The target was the GrdX protein from an unclassified Aminobacterium.

Target sequence: MRILSNNPRVISAFSQAESIKGSASLVLEFARKYIHVGFVLFAHPLAGNARLCRNPYRSVVLDGPQNEVCARSVLWIDDAIERLSRGQFDSDIAKQDDYSFIDYDLLLSTIRLNIT

Starting binder sequence: GPKISMEEFARRYKREAKEIKKKTDNPREQYVEIKKYYEKLVDEHFAGSEIYSSSKEDKYKLLEEAFDVLSDEDDEDIAYLFIGFYFIYFMRN

Modelled complex:
Amino acid sequence: MRILSNNPRVISAFSQAESIKGSASLVLEFARKYIHVGFVLFAHPLAGNARLCRNPYRSVVLDGPQNEVCARSVLWIDDAIERLSRGQFDSDIAKQDDYSFIDYDLLLSTIRLNIT
Amino acid sequence: GPKISMEEFARRYKREAKEIKKKTDNPREQYVEIKKYYEKLVDEHFAGSEIYSSSKEDKYKLLEEAFDVLSDEDDEDIAYLFIGFYFIYFMRN
Repeated sequence: MRILSNNPRVISAFSQAESIKGSASLVLEFARKYIHVGFVLFAHPLAGNARLCRNPYRSVVLDGPQNEVCARSVLWIDDAIERLSRGQFDSDIAKQDDYSFIDYDLLLSTIRLNIT
Repeated sequence: GPKISMEEFARRYKREAKEIKKKTDNPREQYVEIKKYYEKLVDEHFAGSEIYSSSKEDKYKLLEEAFDVLSDEDDEDIAYLFIGFYFIYFMRN
């Protein structure tokens, strides 16, 4: 399992998480590199984003690697990158902690239910 | 509670999520309240459902049907939050 994130709550909670210093789009670009060497997405990278292109925090969970490139993961990551390119991240300082919480809670819930 | 289809679930979810978003602009409050409603419907209508023992491909097909109901929503956040909860509550089994 690999965790890629720009979210300080995730980096603090998961010592193995790879910290990506940059935008949510950069997190997805790094995930795309892993997918092309055989890693597999647990879920669509935009799944659970209450503010689709607005939440500045993104965490991605990858499984594998496997021998073959996962076609579904390629389609999902490319769709997610394209959709994030259309919008603007919400820079409102008053909302940053809430966005960080939302991303973290979704990641934690996903890991708890999908990794046993 | 009586069983409902995934399409009916998506319709009820969409309606309630829209009402919650009218009541608050705070993204965390929206997330928490929508998640509570989602969990309530899962507990009420999907306890013991055959969906949990279905194949991953059948679960993806049902998700696509729900997304068709949600895809005409101008606020894409409602649809993508549903997808997130679907992976949490249905894809595990």

All structures and binding outcomes described here were predicted by computation, not measured.

## Step 1: F87Q

The first substitution, F87Q, replaced a phenylalanine in the binder's fourth helix that rested against the target's A43 and W76. Predicted binding was weaker than for the starting design, which remained the running best.

Q87 formed a hydrogen bond to the backbone of target H44 but gave up the ring's contacts, and a backbone hydrogen bond between binder Y80 and target G48 disappeared. The new polar link probably could not repay the loss of nonpolar packing.

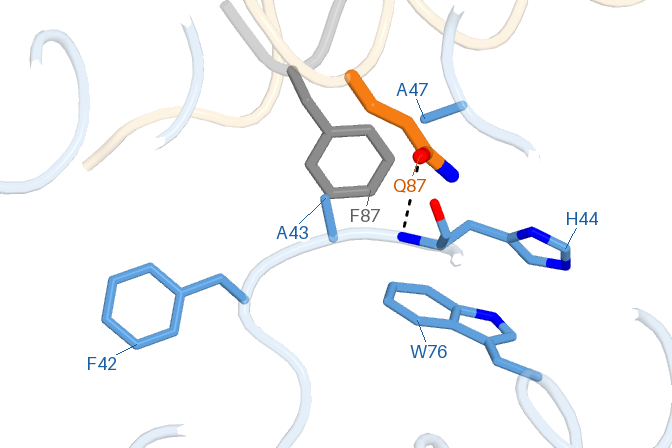
Close-up of F87Q, with the old side chain in gray, the new one in orange, and target residues F42, A43, H44, A47 and W76 in blue. Throughout, dashed lines are the polar contacts of just the one model drawn; the text goes by what most predictions agree on, which may be fewer bonds.

## Step 2: P2A, A66L and I83K

This step combined P2A near the binder's N-terminus, A66L in helix 3 and I83K in helix 4. Of the original residues, only I83 made lasting contact with the target, at A47. The design was predicted to bind more strongly and became the running best, carrying all three substitutions forward.

A2 and L66 stayed off the target, while K83 still lay against A47, as lysine's long hydrocarbon stem allows. Binder F87 now reached A47 too. That may have helped, but no single substitution can be credited.

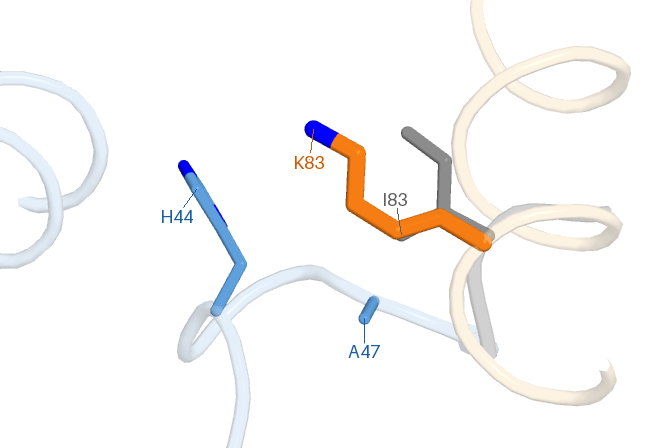
Close-up of I83K with target residues H44 and A47.

## Step 3: Y89D

Binder Y89, in helix 4, leaned on the target's L113 before the substitution Y89D. Predicted binding weakened, and the tyrosine was kept.

D89 made no lasting contact, and binder K35 lost a hydrogen bond to target S109. Binder R92 came to rest on L113 and binder D25 paired with target K95, apparently without compensating. A short, charged side chain was probably a poor partner for leucine.

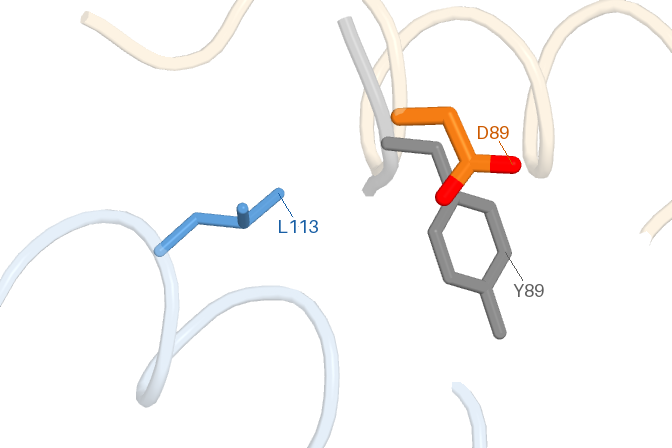
Close-up of Y89D with target residue L113.

## Step 4: Y80H, F87P and I88F

Y80H, F87P and I88F all fell in binder helix 4. Y80 had nestled against target L46, L52 and R83, with hydrogen bonds to R83 and the G48 backbone. F87 had touched A43, A47 and W76, and I88 had touched S109, T110 and L113; both had bonded to N114 through their backbones. Together the substitutions gave weaker predicted binding and were dropped.

H80 retained only L46 and L52, P87 met only L113, and F88 lay against S109 and R112. The hydrogen bonds at all three positions were gone. Proline may also have distorted the helix, but the effects could not be separated.

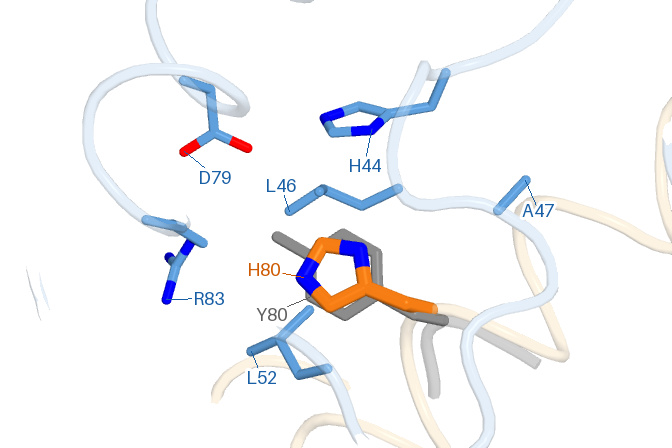
Close-up of Y80H with target residues H44, L46, A47, L52, D79 and R83.

## Step 5: Y60K

In binder helix 3, Y60K replaced a tyrosine that lay against the target's R72 and W76. The modelled binding was far weaker, so the running best stood.

K60 lost W76 and placed a positive charge beside R72, whose salt bridge with binder E57 disappeared. An aromatic ring can pack favorably with both arginine and tryptophan, and lysine likely traded that fit for repulsion.

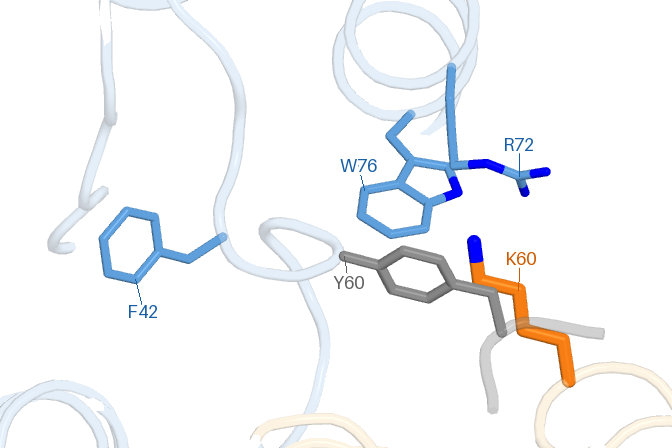
Close-up of Y60K with target residues F42, R72 and W76.

## Step 6: Y31H, K35N and D77W

Y31H and K35N altered binder helix 2, and D77W altered helix 4. Y31 had touched target F101, I102, D105 and L106 and hydrogen-bonded to D105. K35 had formed a salt bridge with D105 and a hydrogen bond with S109. D77 had sat against A50, R51 and L52, bonding to the L52 backbone. Predicted binding became much weaker, and none of the substitutions was retained.

The binder settled in a different position. H31 kept its bond to D105 and reached N49 but left F101, N35 only grazed D105, and W77 found no stable partner. Salt bridges to target R72 and R83 also vanished. With so much disturbed, the loss could not be assigned to one substitution.

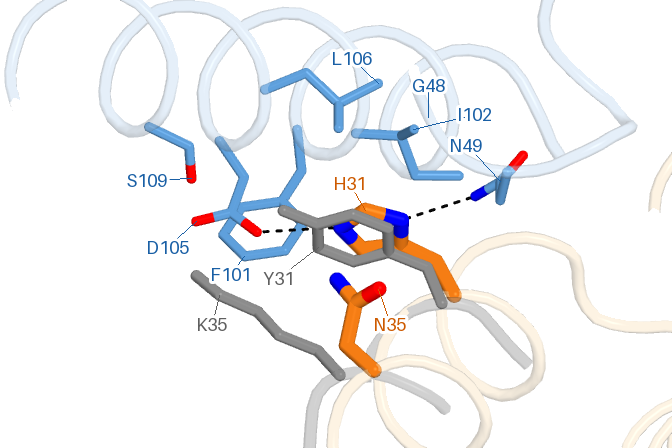
Close-up of Y31H and K35N with target residues G48, N49, F101, I102, D105, L106 and S109.

## Step 7: D77L

D77L put leucine in place of the binder aspartate that met the target loop at A50, R51 and L52. The result was far weaker predicted binding, and D77 stayed.

L77 touched only A50, and binder R28 lost its salt bridge with target D98. Leucine is close to aspartate in shape, but its side chain cannot accept a hydrogen bond. Like tryptophan before it, it left the L52 backbone without this partner, suggesting that the loop needed a polar group here.

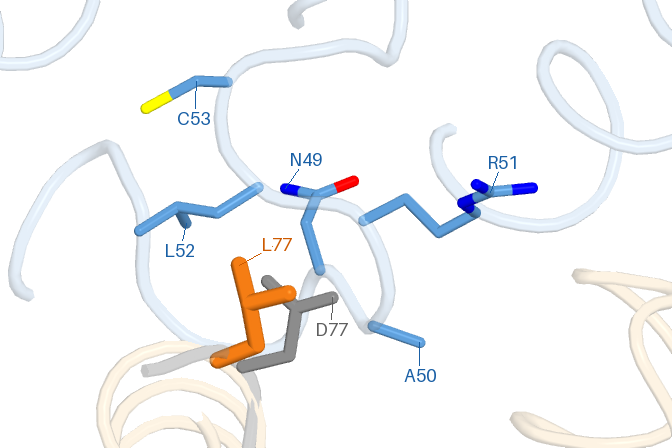
Close-up of D77L with target residues N49, A50, R51, L52 and C53.

## Step 8: E50D

E50D shortened an acidic side chain in a binder loop that had no persistent contact with the target. Predicted binding was essentially unchanged, and the running best kept E50.

D50 also stayed clear of the target. Preserving the charge at a position outside the interface presumably left little to affect.

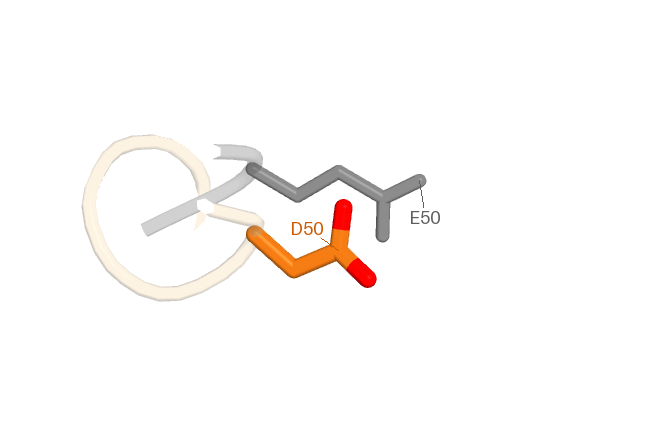
Close-up of E50D, with no target residue near enough to be drawn.

## Step 9: R28E

R28E reversed a charge in binder helix 2. The arginine had lain against target D98 and F101 and formed a salt bridge with D98, while also sitting near the positively charged R9. Binding was predicted to be much weaker, and the substitution was rejected.

E28 still touched D98 and F101, but now set one negative charge beside another. Repulsion from D98 in place of the salt bridge likely outweighed any relief near R9.

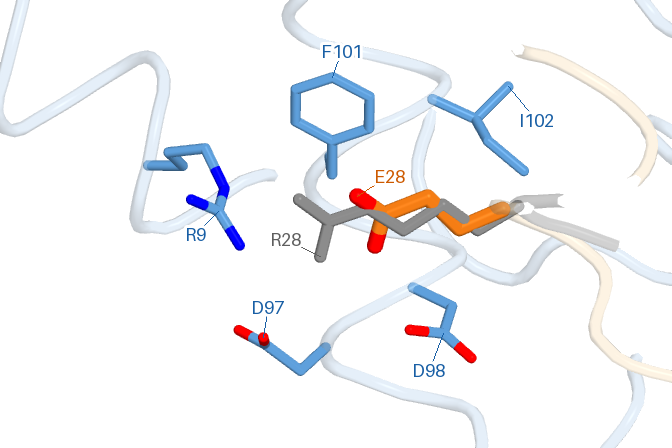
Close-up of R28E with target residues R9, D97, D98, F101 and I102.

## Step 10: P27V

At the start of binder helix 2, P27V replaced a proline that rested on target R51, K95 and Y99. Stronger predicted binding followed, and this design became the running best.

V27 kept R51 and Y99 and exchanged K95 for I102. Its branched, nonpolar side chain plausibly fitted the hydrophobic surface of Y99 and I102 better than the proline ring had.

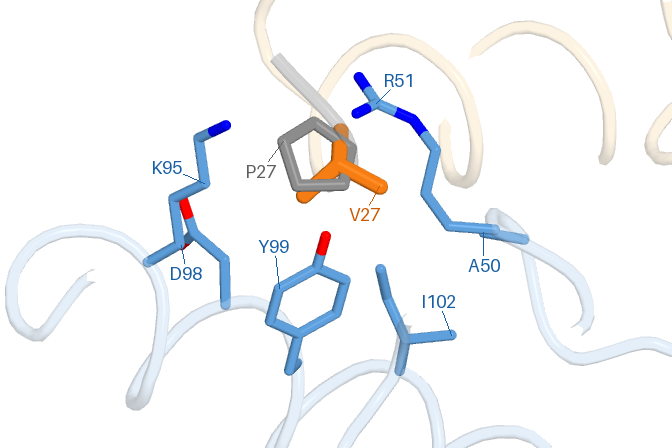
Close-up of P27V with target residues A50, R51, K95, D98, Y99 and I102.

## Step 11: Y31H

Y31H was now made alone, replacing the binder tyrosine that spanned target F101, I102, D105 and L106 and bonded to D105. Predicted binding came out weaker than for the running best, which kept Y31.

H31 preserved the hydrogen bond and the contacts with I102 and L106, but no longer reached F101. The backbone bonds from binder F87 and I88 to target N114 were also lost. The smaller, more polar ring probably covered this patch less well.

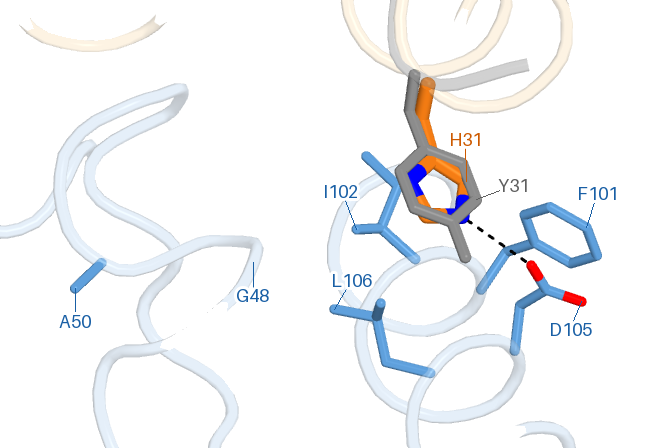
Close-up of Y31H with target residues G48, A50, F101, I102, D105 and L106.

## Step 12: Y31F, V32W and Y80N

Y31F removed the binder hydroxyl that bonded to target D105. It was joined by V32W, where the valine only brushed F101, and Y80N, where the tyrosine engaged L46, G48, L52 and R83. This combination made predicted binding far weaker and was set aside.

F31 lost the hydrogen bond and its contact with F101, which W32 now covered. N80 merely skimmed L46, N49, A50 and R83, while binder K56 and K83 sat near the like-charged target R72 and R83, respectively. Losing either tyrosine could have been costly, but the step did not distinguish them.

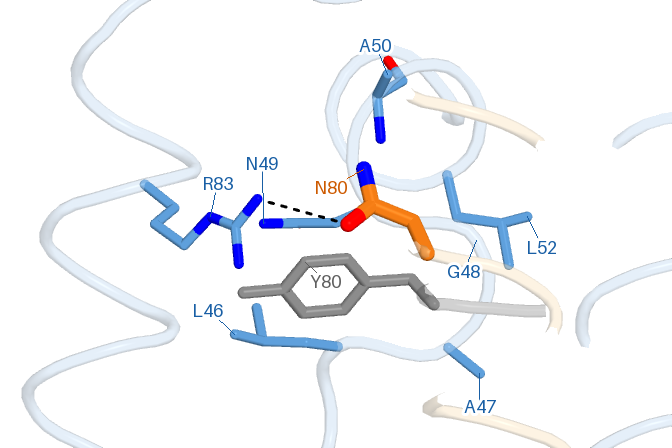
Close-up of Y80N with target residues L46, A47, G48, N49, A50, L52 and R83.

## Step 13: V27E, E57R and M91R

The next substitutions were V27E, E57R in helix 3 and M91R in the binder's tail. V27 had touched target R51, Y99 and I102, E57 had formed a salt bridge with R72, and M91 had lightly touched N114. Much weaker binding was predicted, leaving the running best in place.

E27 paired with target K95 but approached the negative D90 and left Y99 and I102. R57 lost hold of the target, while R91 lay against N114 and bonded to the F42 backbone. The new polar links apparently did not offset the lost packing and salt bridge, though each substitution's share was unknown.

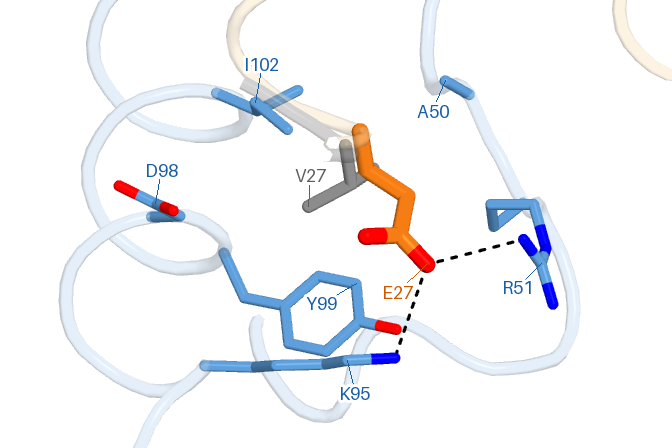
Close-up of V27E with target residues A50, R51, K95, D98, Y99 and I102.

## Step 14: Y31M

Y31M put a flexible, nonpolar chain where the binder's tyrosine met target F101, I102, D105 and L106. Predicted binding was far weaker, and the tyrosine remained.

M31 touched A50, I102 and L106 but neither F101 nor D105. Histidine, which had kept a ring and the bond to D105, had cost less. The comparison suggested that hydrophobicity alone was not enough here.

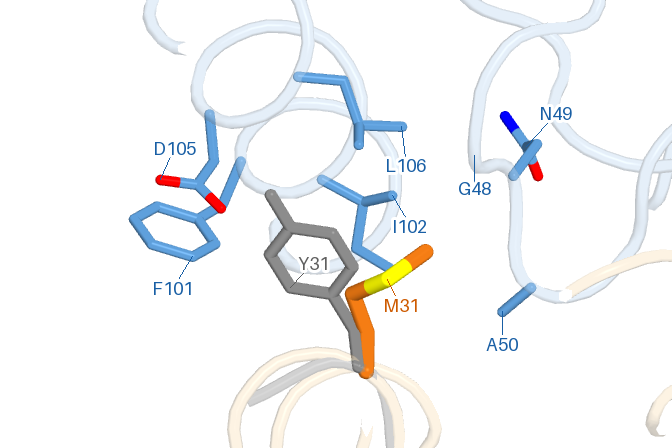
Close-up of Y31M with target residues G48, N49, A50, F101, I102, D105 and L106.

## Step 15: Y31L, L81F and I88V

Y31L replaced the same tyrosine, alongside L81F and I88V in binder helix 4. L81 had rested on target G48, and I88 on S109, T110 and L113, with a backbone bond to N114. The variant was predicted to bind far more weakly and was not carried forward.

No reliable arrangement of the complex emerged, so the new contacts could not be read. Leucine, like methionine, lacks both the ring and the hydroxyl of Y31, but the other substitutions may also have contributed.

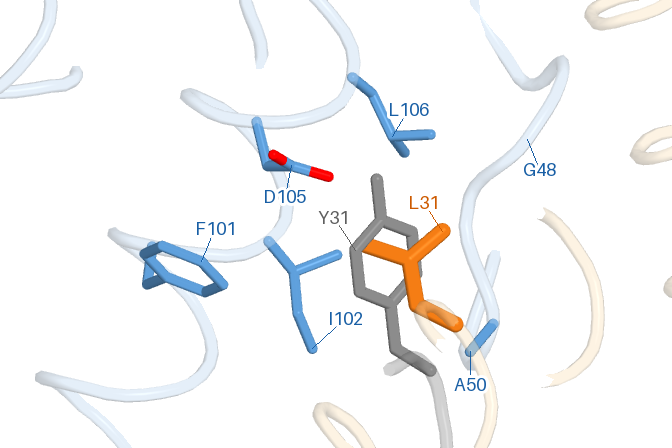
Close-up of Y31L with target residues G48, A50, F101, I102, D105 and L106.

## Step 16: K35S

K35S shortened the lysine in binder helix 2 that formed a salt bridge with target D105 and a hydrogen bond with S109. The change left predicted binding much weaker, and K35 was kept.

S35 held no contact with the target, and the backbone bonds from binder F87, I88 and R92 to target N114 disappeared. Serine, like asparagine earlier, probably lacked the reach and charge to engage D105 and S109.

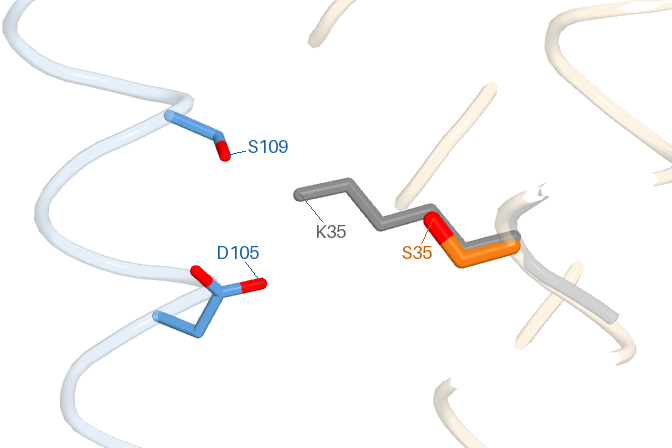
Close-up of K35S with target residues D105 and S109.

## The final design and the target's preferences

The overall best came from step 10 and carried P2A, P27V, A66L and I83K. Its predicted binding was stronger than that of the starting design, and its interface was modelled with confidence.

Final binder sequence: GAKISMEEFARRYKREAKEIKKKTDNVREQYVEIKKYYEKLVDEHFAGSEIYSSSKEDKYKLLEELFDVLSDEDDEDIAYLFKGFYFIYFMRN

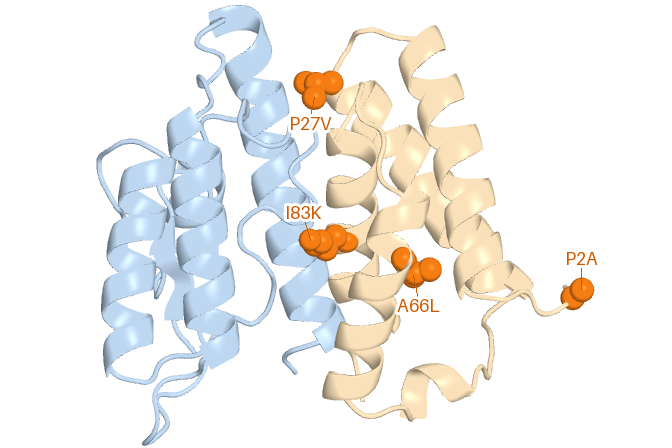
The whole final complex, with the target in pale blue, the binder in pale orange, and side chains that differ from the start as orange spheres.

Along binder helix 2, the predictions favored a compact nonpolar residue at 27 against target Y99 and I102, and long, positive side chains at 28 and 35 for the target's acidic D97, D98 and D105. Position 31 did best with tyrosine, which combined broad packing with a hydrogen bond to D105.

In helices 3 and 4, they favored aromatic rings at 60 against target R72 and W76, at 87 against A43, A47 and W76, and at 89 against L113. Aspartate was preferred at 77, where it bonded to the target's L52 backbone. Binder E57, Y80 and I88 also held the interface, though they were replaced only in combinations, so the case for them was less direct.

The predictions argued against placing like charges beside target R72 or D98, shortening binder K35, trading the interface rings for smaller or more polar groups, and replacing binder D77 with a hydrophobic residue.